Side-chain substitutions in a minibinder against the copper chaperone PCu(A)C

The target was the copper chaperone PCu(A)C from unclassified Nitrosomonadales, possibly a single domain of the protein.

Target sequence: MIKPYQSGPHKFGWLLLALLLSTGVHADGIQVDGAWARAVPGRDSANVFMFITSVQDATLVGASSPAAKAVELRTMTHKGSMMTTHGVESVSLPANKRVDMTSIHGYHLALTGLSAPLQAGATVPLTLNVETAGKQNIKVDVRAEVRPAKK

Starting binder sequence: MEIELRFDSNGNWSLTIRFDSEDSFDELYKKLEEVVEKAKGKLSEEQIRAIFNEFYDFFEDLA

Predicted complex (target, then binder):
Amino acid sequence: MIKPYQSGPHKFGWLLLALLLSTGVHADGIQVDGAWARAVPGRDSANVFMFITSVQDATLVGASSPAAKAVELRTMTHKGSMMTTHGVESVSLPANKRVDMTSIHGYHLALTGLSAPLQAGATVPLTLNVETAGKQNIKVDVRAEVRPAKK
Amino acid sequence: MEIELRFDSNGNWSLTIRFDSEDSFDELYKKLEEVVEKAKGKLSEEQIRAIFNEFYDFFEDLA
């Protein structure tokens, strides 16, 4: 679904937001939104997509899910008549940039060895491992909405 | 069309597909099957399923 193209930036309560942005470092400093997975009947693999924003320079270094044997970080490039997909060890999260992992045509997560097929309308639990510039490891719990496959 | 399956030093796979508007999904799928069959000695069954899952999602997003 394509959402409205609003150019309404972060004009909010400046005093409160400035303090909240500073305190965002306290708990996790990582915000995930738009997390979803595609359900395909009978498959034991699935891709998961999301947006990720970190308040500080950080790196997504891995992920796991109780629903799968493994989670890989992958990227796919599609340029003209050529597509290449391969695994990556990490995804860069530059400070305050909303990193787009919402499409197969970029960074995404690949779940393999699902213990049960994903059902549309359910959620898939994931834990993201994020390493900050200060070399702290943060675990971020994510629930991805399972959407039905198209034809 | 061309389909290439490559491996890094850790055994991680990468897939490259070159295609044009005249290549159908069925033709690409059959070619991928041939490429995977030639590389079966280097792939686990789980990796094979993951390769096809990436292939399906790529084409589903194009449709």

All structures and effects on binding described here were computed, and reflect a model's assessment of the interface rather than any measurement.

(1) The starting design served as the parent, meaning the best design so far. The first candidate carried N53S in the binder's second helix, where the asparagine hydrogen-bonded to target R43 and lay against target S45. The predicted effect was negative, and the parent was kept. Serine only grazed this part of the target, probably because it was too short to reproduce the amide's contacts.

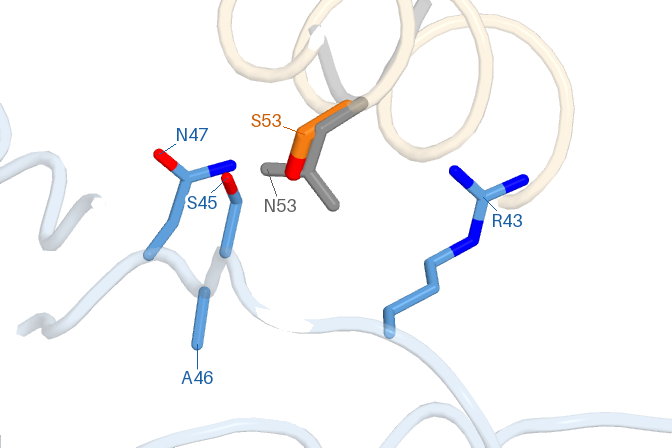
N53S near target R43, S45, A46 and N47, with the old side chain in gray, the new one in orange and target residues in blue. Each close-up shows one of several predicted models, with close polar atoms joined by dashes; a bond that most other predictions lack is treated as absent in the text.

(2) The next candidate combined R49Y and N53K. Binder R49, also in the second helix, formed a salt bridge with target D44, while N53 bonded to target R43. The pair was predicted to be severely damaging and was discarded. No reliable bound structure emerged. Losing the salt bridge and placing a lysine near an arginine could each have contributed.

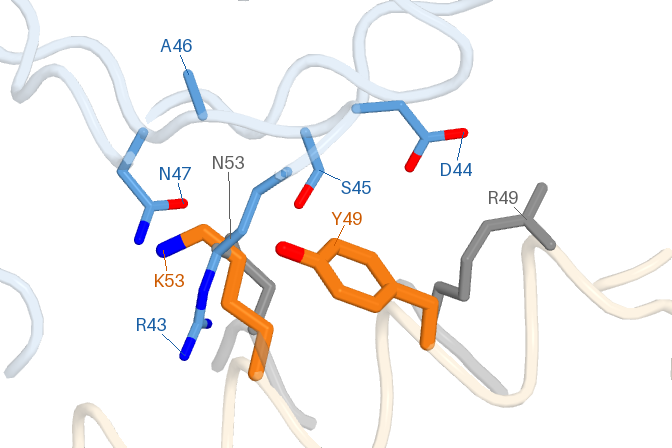
N53K and R49Y near target R43, D44, S45 and N47.

(3) N53D replaced the amide facing target R43 and S45 with a carboxylate of similar size. This was predicted to be damaging, so the asparagine stayed. Aspartate made a salt bridge with R43 and a hydrogen bond to S45, and these apparently favorable contacts did not explain the result.

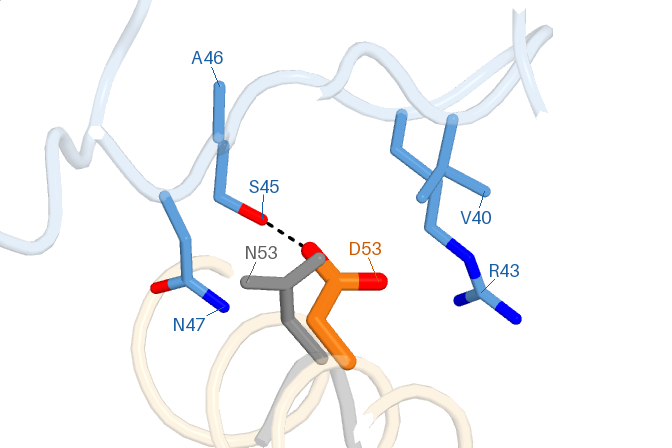
N53D near target V40, R43, S45 and N47.

(4) I17N altered the binder's second strand, where the isoleucine paired through its backbone with target M83 and rested against that methionine. The predicted effect was strongly negative, and the candidate was dropped. The model could not place it with confidence. Asparagine is polar and less suited to strands than isoleucine, so it may have disturbed the pairing or the binder's own fold.

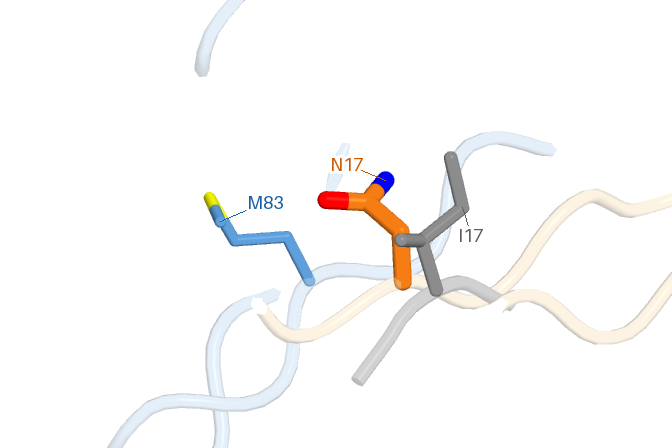
I17N beside target M83.

(5) R18Q changed the following strand residue, which only brushed target S81 and M82. The substitution was predicted to be damaging and was not retained. Glutamine remained just as peripheral, leaving no evident cause among the contacts.

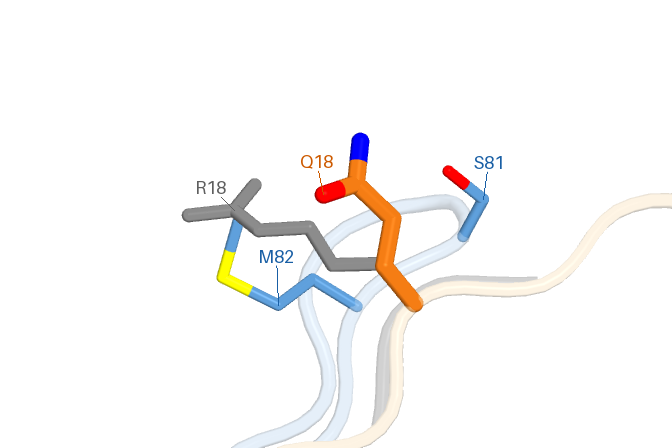
R18Q near target S81 and M82.

(6) W13M was paired with N53M. The tryptophan, in the second strand, lay against target R74 and T85, and the asparagine bonded to target R43. Their joint predicted effect was negative, and the parent stood. Binder M13 made little contact, while M53 settled against target S45, A46, N47 and A110 without the bond to R43. Binder E60 also lost its hydrogen bond to the target K150 backbone. The new packing apparently did not offset these losses, though neither substitution could be blamed individually.

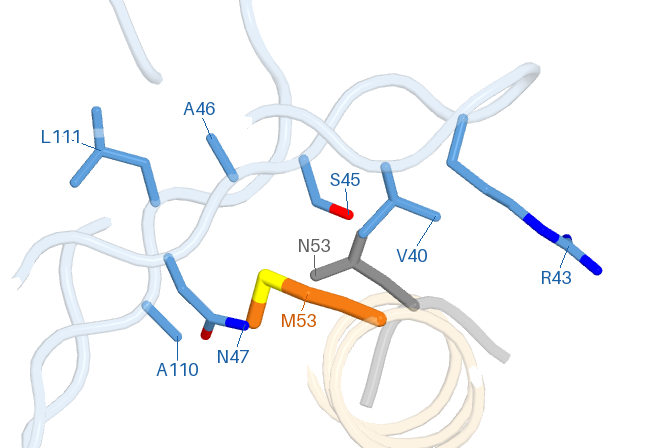
N53M near target R43, S45, A46, N47 and A110.

(7) F58Q replaced a ring on the second helix that sat among target M76, H78, M83 and H105. It was predicted to be damaging and was set aside. Glutamine still touched M76 and hydrogen-bonded to H105 and the target I104 backbone, but binder F19 lost its backbone pairing with target S81. A polar group may have been a poor match for this methionine-rich patch.

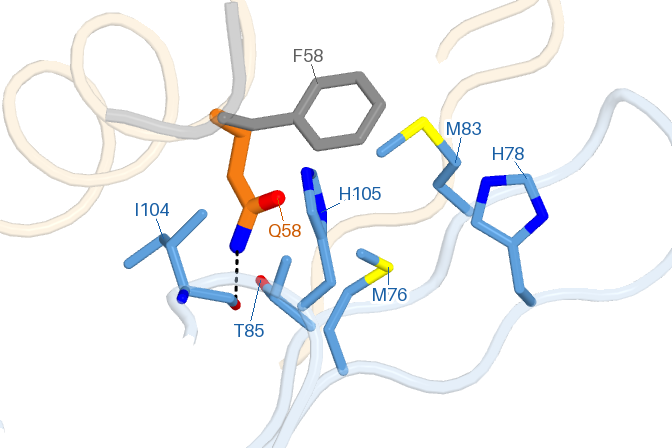
F58Q among target M76, H78, M83, I104 and H105.

(8) E46F involved a glutamate on the second helix that scarcely reached target K69 and G113. The predicted effect was neutral, and the parent was unchanged. Phenylalanine leaned on target K69, T112 and G113, suggesting that extra contact at this margin was worth little.

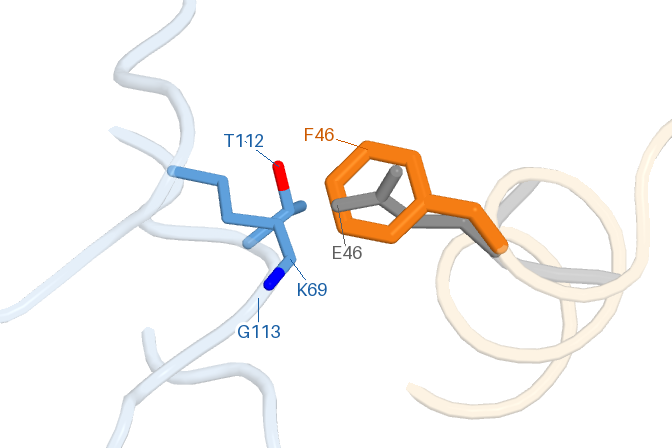
E46F near target K69, T112 and G113.

(9) E54Y replaced a second-helix glutamate that formed a salt bridge with target R74 and hydrogen bonds with target T85 and H108. It was predicted to be advantageous, and this candidate became the parent. Tyrosine lay against target M76, T85, I104 and H108, with hydrogen bonds to T85 and the I104 backbone. Nearby, binder N53 gained a bond to target S45, although F19 lost its pairing with target S81. A ring with a polar tip probably filled this mixed surface well enough to outweigh the lost salt bridge.

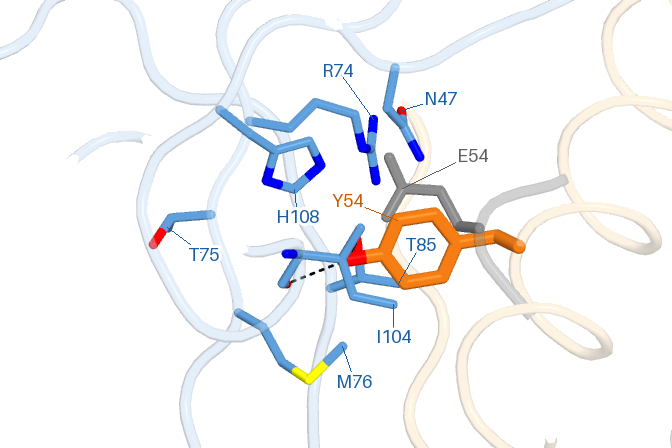
E54Y among target R74, M76, T85, I104 and H108.

(10) Y54R exchanged that tyrosine, seated against target M76, T85, I104 and H108, for arginine. The predicted effect was strongly negative, so tyrosine was retained. No dependable complex was obtained. Arginine presumably lost the ring's fit while bringing a positive charge close to target R74.

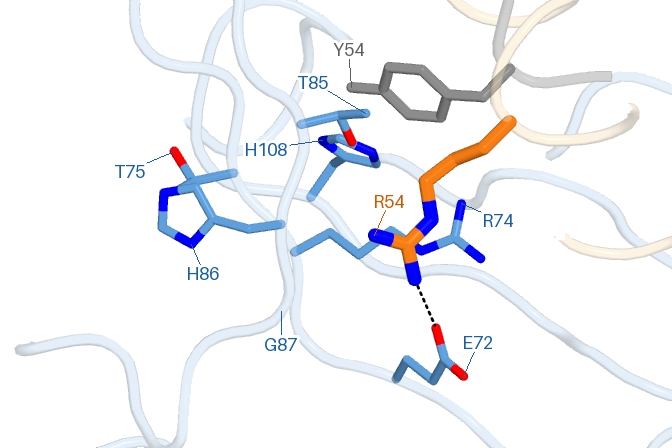
Y54R near target E72, R74, T85 and H108.

(11) N53S was tested in the Y54 parent, where the asparagine hydrogen-bonded to both target R43 and S45. Here it was predicted to be severely damaging and was rejected. Serine held on to S45 but not R43, and binder D61 lost a salt bridge with target K150. The shorter side chain may have let the helix shift in this background.

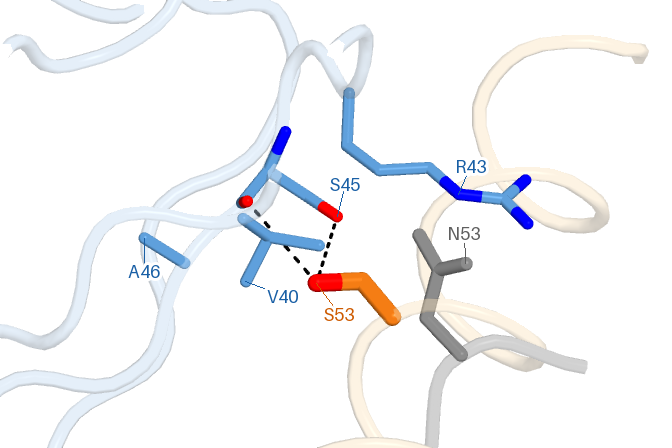
N53S near target V40, R43, S45 and A46.

(12) M1P and F58I were introduced together. The binder's N-terminal methionine had no consistent target contact, whereas F58 rested on target M76, M83 and H105. The combination was predicted to be advantageous, and both were carried forward. Proline likewise made no lasting contact, isoleucine lay against M76, and binder R18 gained a hydrogen bond to target S81. A compact nonpolar residue may have suited position 58, but its contribution was not separated from that of the proline.

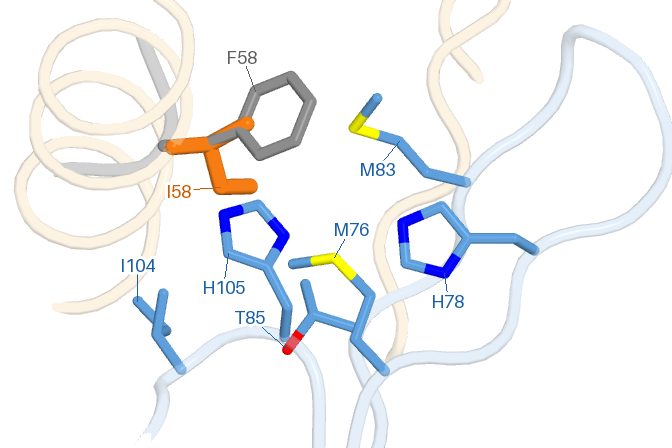
F58I among target M76, H78, M83 and H105.

(13) E60K reversed a charge near the end of the second helix, where the glutamate lay against target K150. The predicted effect was strongly negative, and the glutamate was kept. The binding arrangement became uncertain, plausibly because the new lysine was repelled by target K150 and K151.

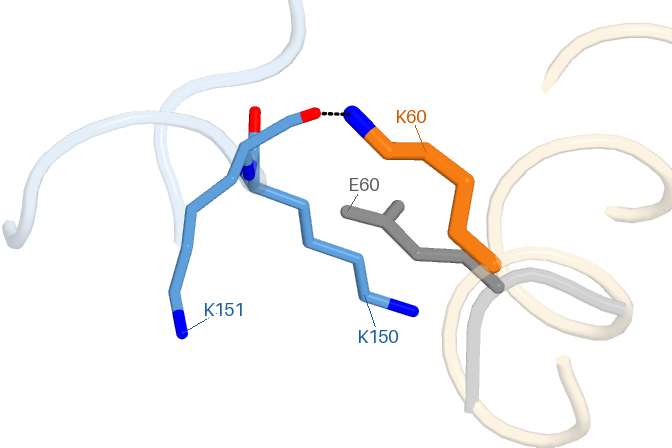
E60K near target K150 and K151.

(14) R49Y, now on its own, replaced the arginine that formed a salt bridge with target D44. It was predicted to be severely damaging and went no further. Tyrosine hardly met D44, suggesting that the charge pair mattered. This substitution might therefore have sufficed to cause the result in candidate 2.

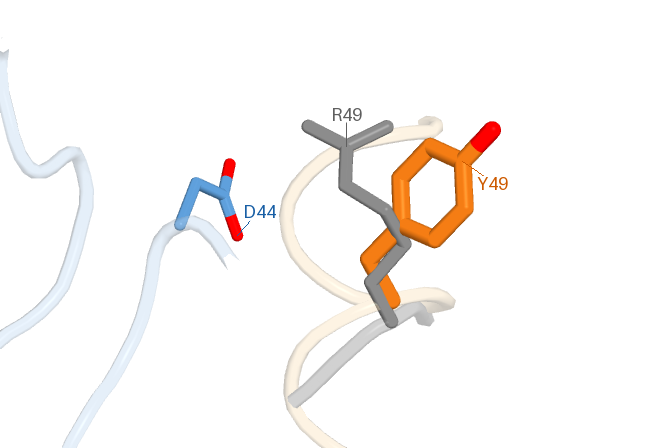
R49Y beside target D44.

(15) T16E changed a second-strand threonine that touched target M82 and T84 and hydrogen-bonded to the latter. The predicted effect was strongly negative, leaving the parent in place. The model found no convincing way to dock the candidate. A long, charged side chain probably fitted the paired strands less well than a short, branched one bearing a hydroxyl.

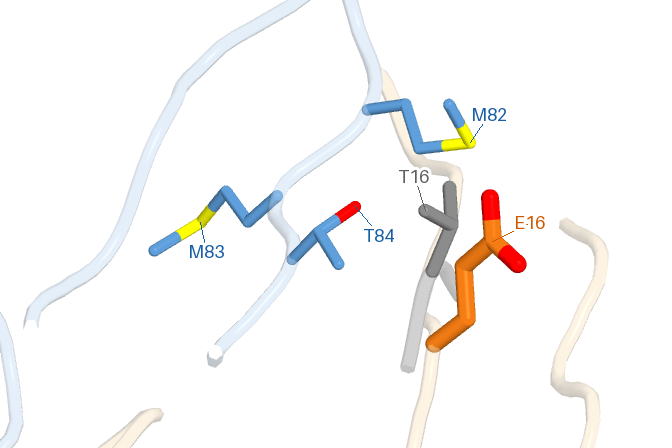
T16E near target M82, M83 and T84.

(16) R49M and I58S replaced, respectively, the salt-bridge partner of target D44 and the isoleucine against target M76. Together they were predicted to be damaging, and neither was adopted. Binder M49 touched D44 without pairing charges, and S58 contacted target M76 and M83 and hydrogen-bonded to target H78. Binder F19 regained its backbone pairing with target S81, but this apparently did not compensate for the loss of charge, nonpolar bulk or both.

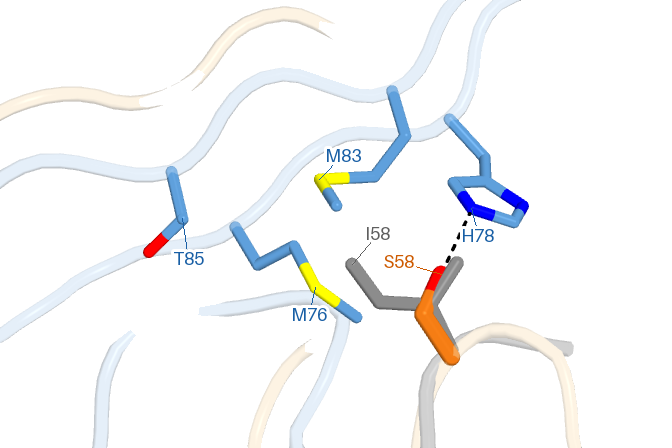
I58S among target M76, H78, M83 and T85.

(17) A50L enlarged a second-helix alanine that had no persistent contact with the target. The predicted effect was positive, and the candidate became the new parent. Leucine reached target T112, although hydrogen bonds from binder W13 to target R74 and from binder R18 to target S81 disappeared. The larger, helix-favoring side chain probably filled space that alanine had left open.

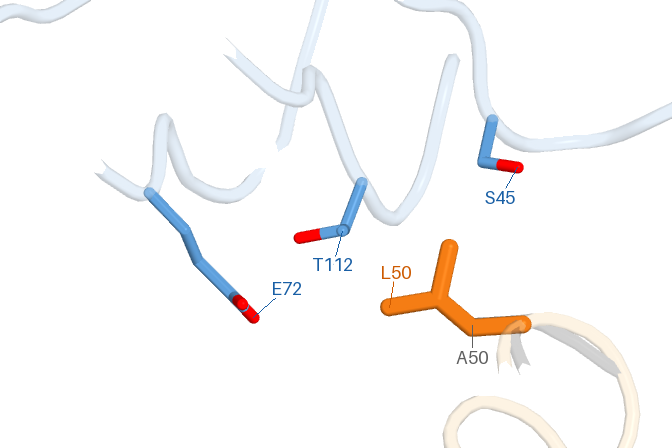
A50L near target S45, E72 and T112.

(18) E46G was combined with N53S. Binder E46 now formed a salt bridge with target K69 but also lay near the like-charged target D44, while N53 bonded to target R43 and S45. The pair was predicted to be tolerated, with no clear gain, so the parent remained. The G46 backbone bonded to S45, and S53 touched target V40. Binder R49 and D57 lost their salt bridges with D44 and R43, while binder N10 and W13 found target E89 and E72. This rearrangement may have offset the cost that serine had shown alone.

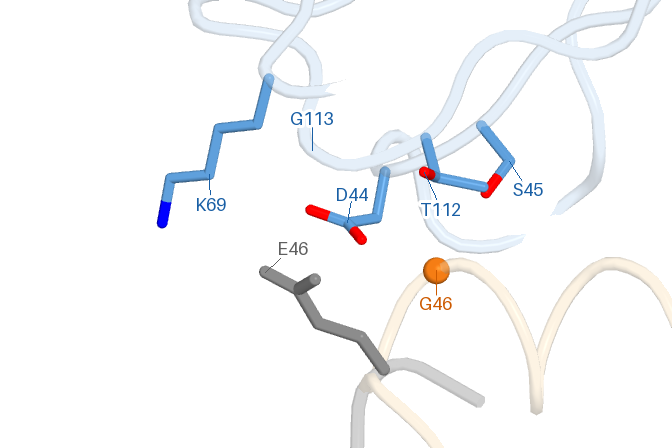
E46G near target D44, S45, K69 and T112.

(19) E46R was paired with D61E. Binder E46 lay between target D44 and K69, and D61, near the end of the same helix, hydrogen-bonded to target H105 and formed a salt bridge with target K150. The predicted effect was neutral, and neither substitution was carried forward. Arginine rested on target K69, T112 and G113, while E61 kept only the H105 bond. New contacts from binder N10, N12 and W13 to target E89 and G87 may have balanced the lost salt bridges.

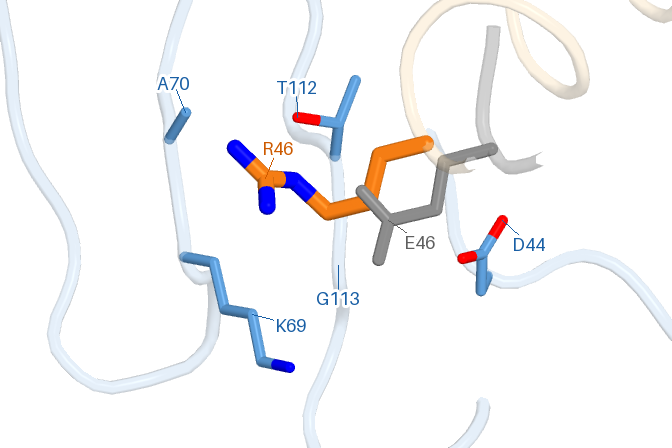
E46R near target D44, K69, T112 and G113.

Candidate 17 was the best design overall. It carried M1P, A50L, E54Y and F58I, had a confidently modelled interface, and was predicted to bind far better than the starting design.

Final binder sequence: PEIELRFDSNGNWSLTIRFDSEDSFDELYKKLEEVVEKAKGKLSEEQIRLIFNYFYDIFEDLA

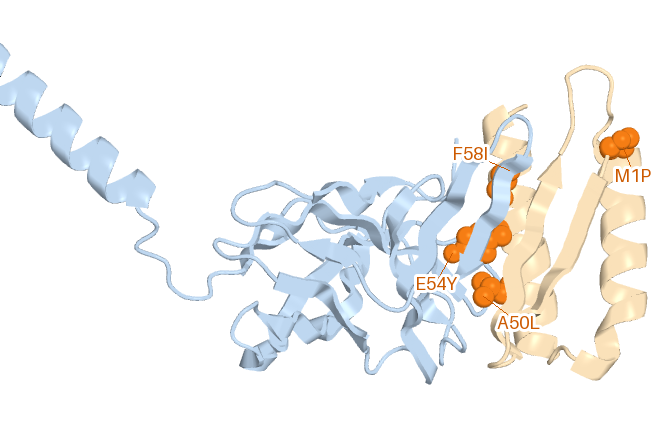
The final complex, with the target in pale blue, the binder in pale orange and side chains that differ from the start as orange spheres.

The predictions favored a binder that met this target with both a strand and a helix. Along the strand, the backbones of binder L15 and I17 paired with target T85 and M83, and W13 covered target R74 and T85. The branched residues T16 and I17 were preferred to glutamate and asparagine, and R18 to glutamine, the last for unclear reasons.

On the helix, the predictions favored leucine at binder position 50 against target T112, a nonpolar residue such as isoleucine at 58 against target M76 and M83, and tyrosine at 54. In the final model, that tyrosine lay against target R74 and H108 and hydrogen-bonded to both and to target N47. Around these, binder R49 paired with target D44, N53 with target R43 and S45, D57 with target R43, and D61 with target H105 and K150. Position 46 was permissive. The predictions argued against positive charge at 54 or 60, tyrosine at 49, polar residues at 58 and, in most candidates, replacement of N53, even when the new side chain appeared to add contacts.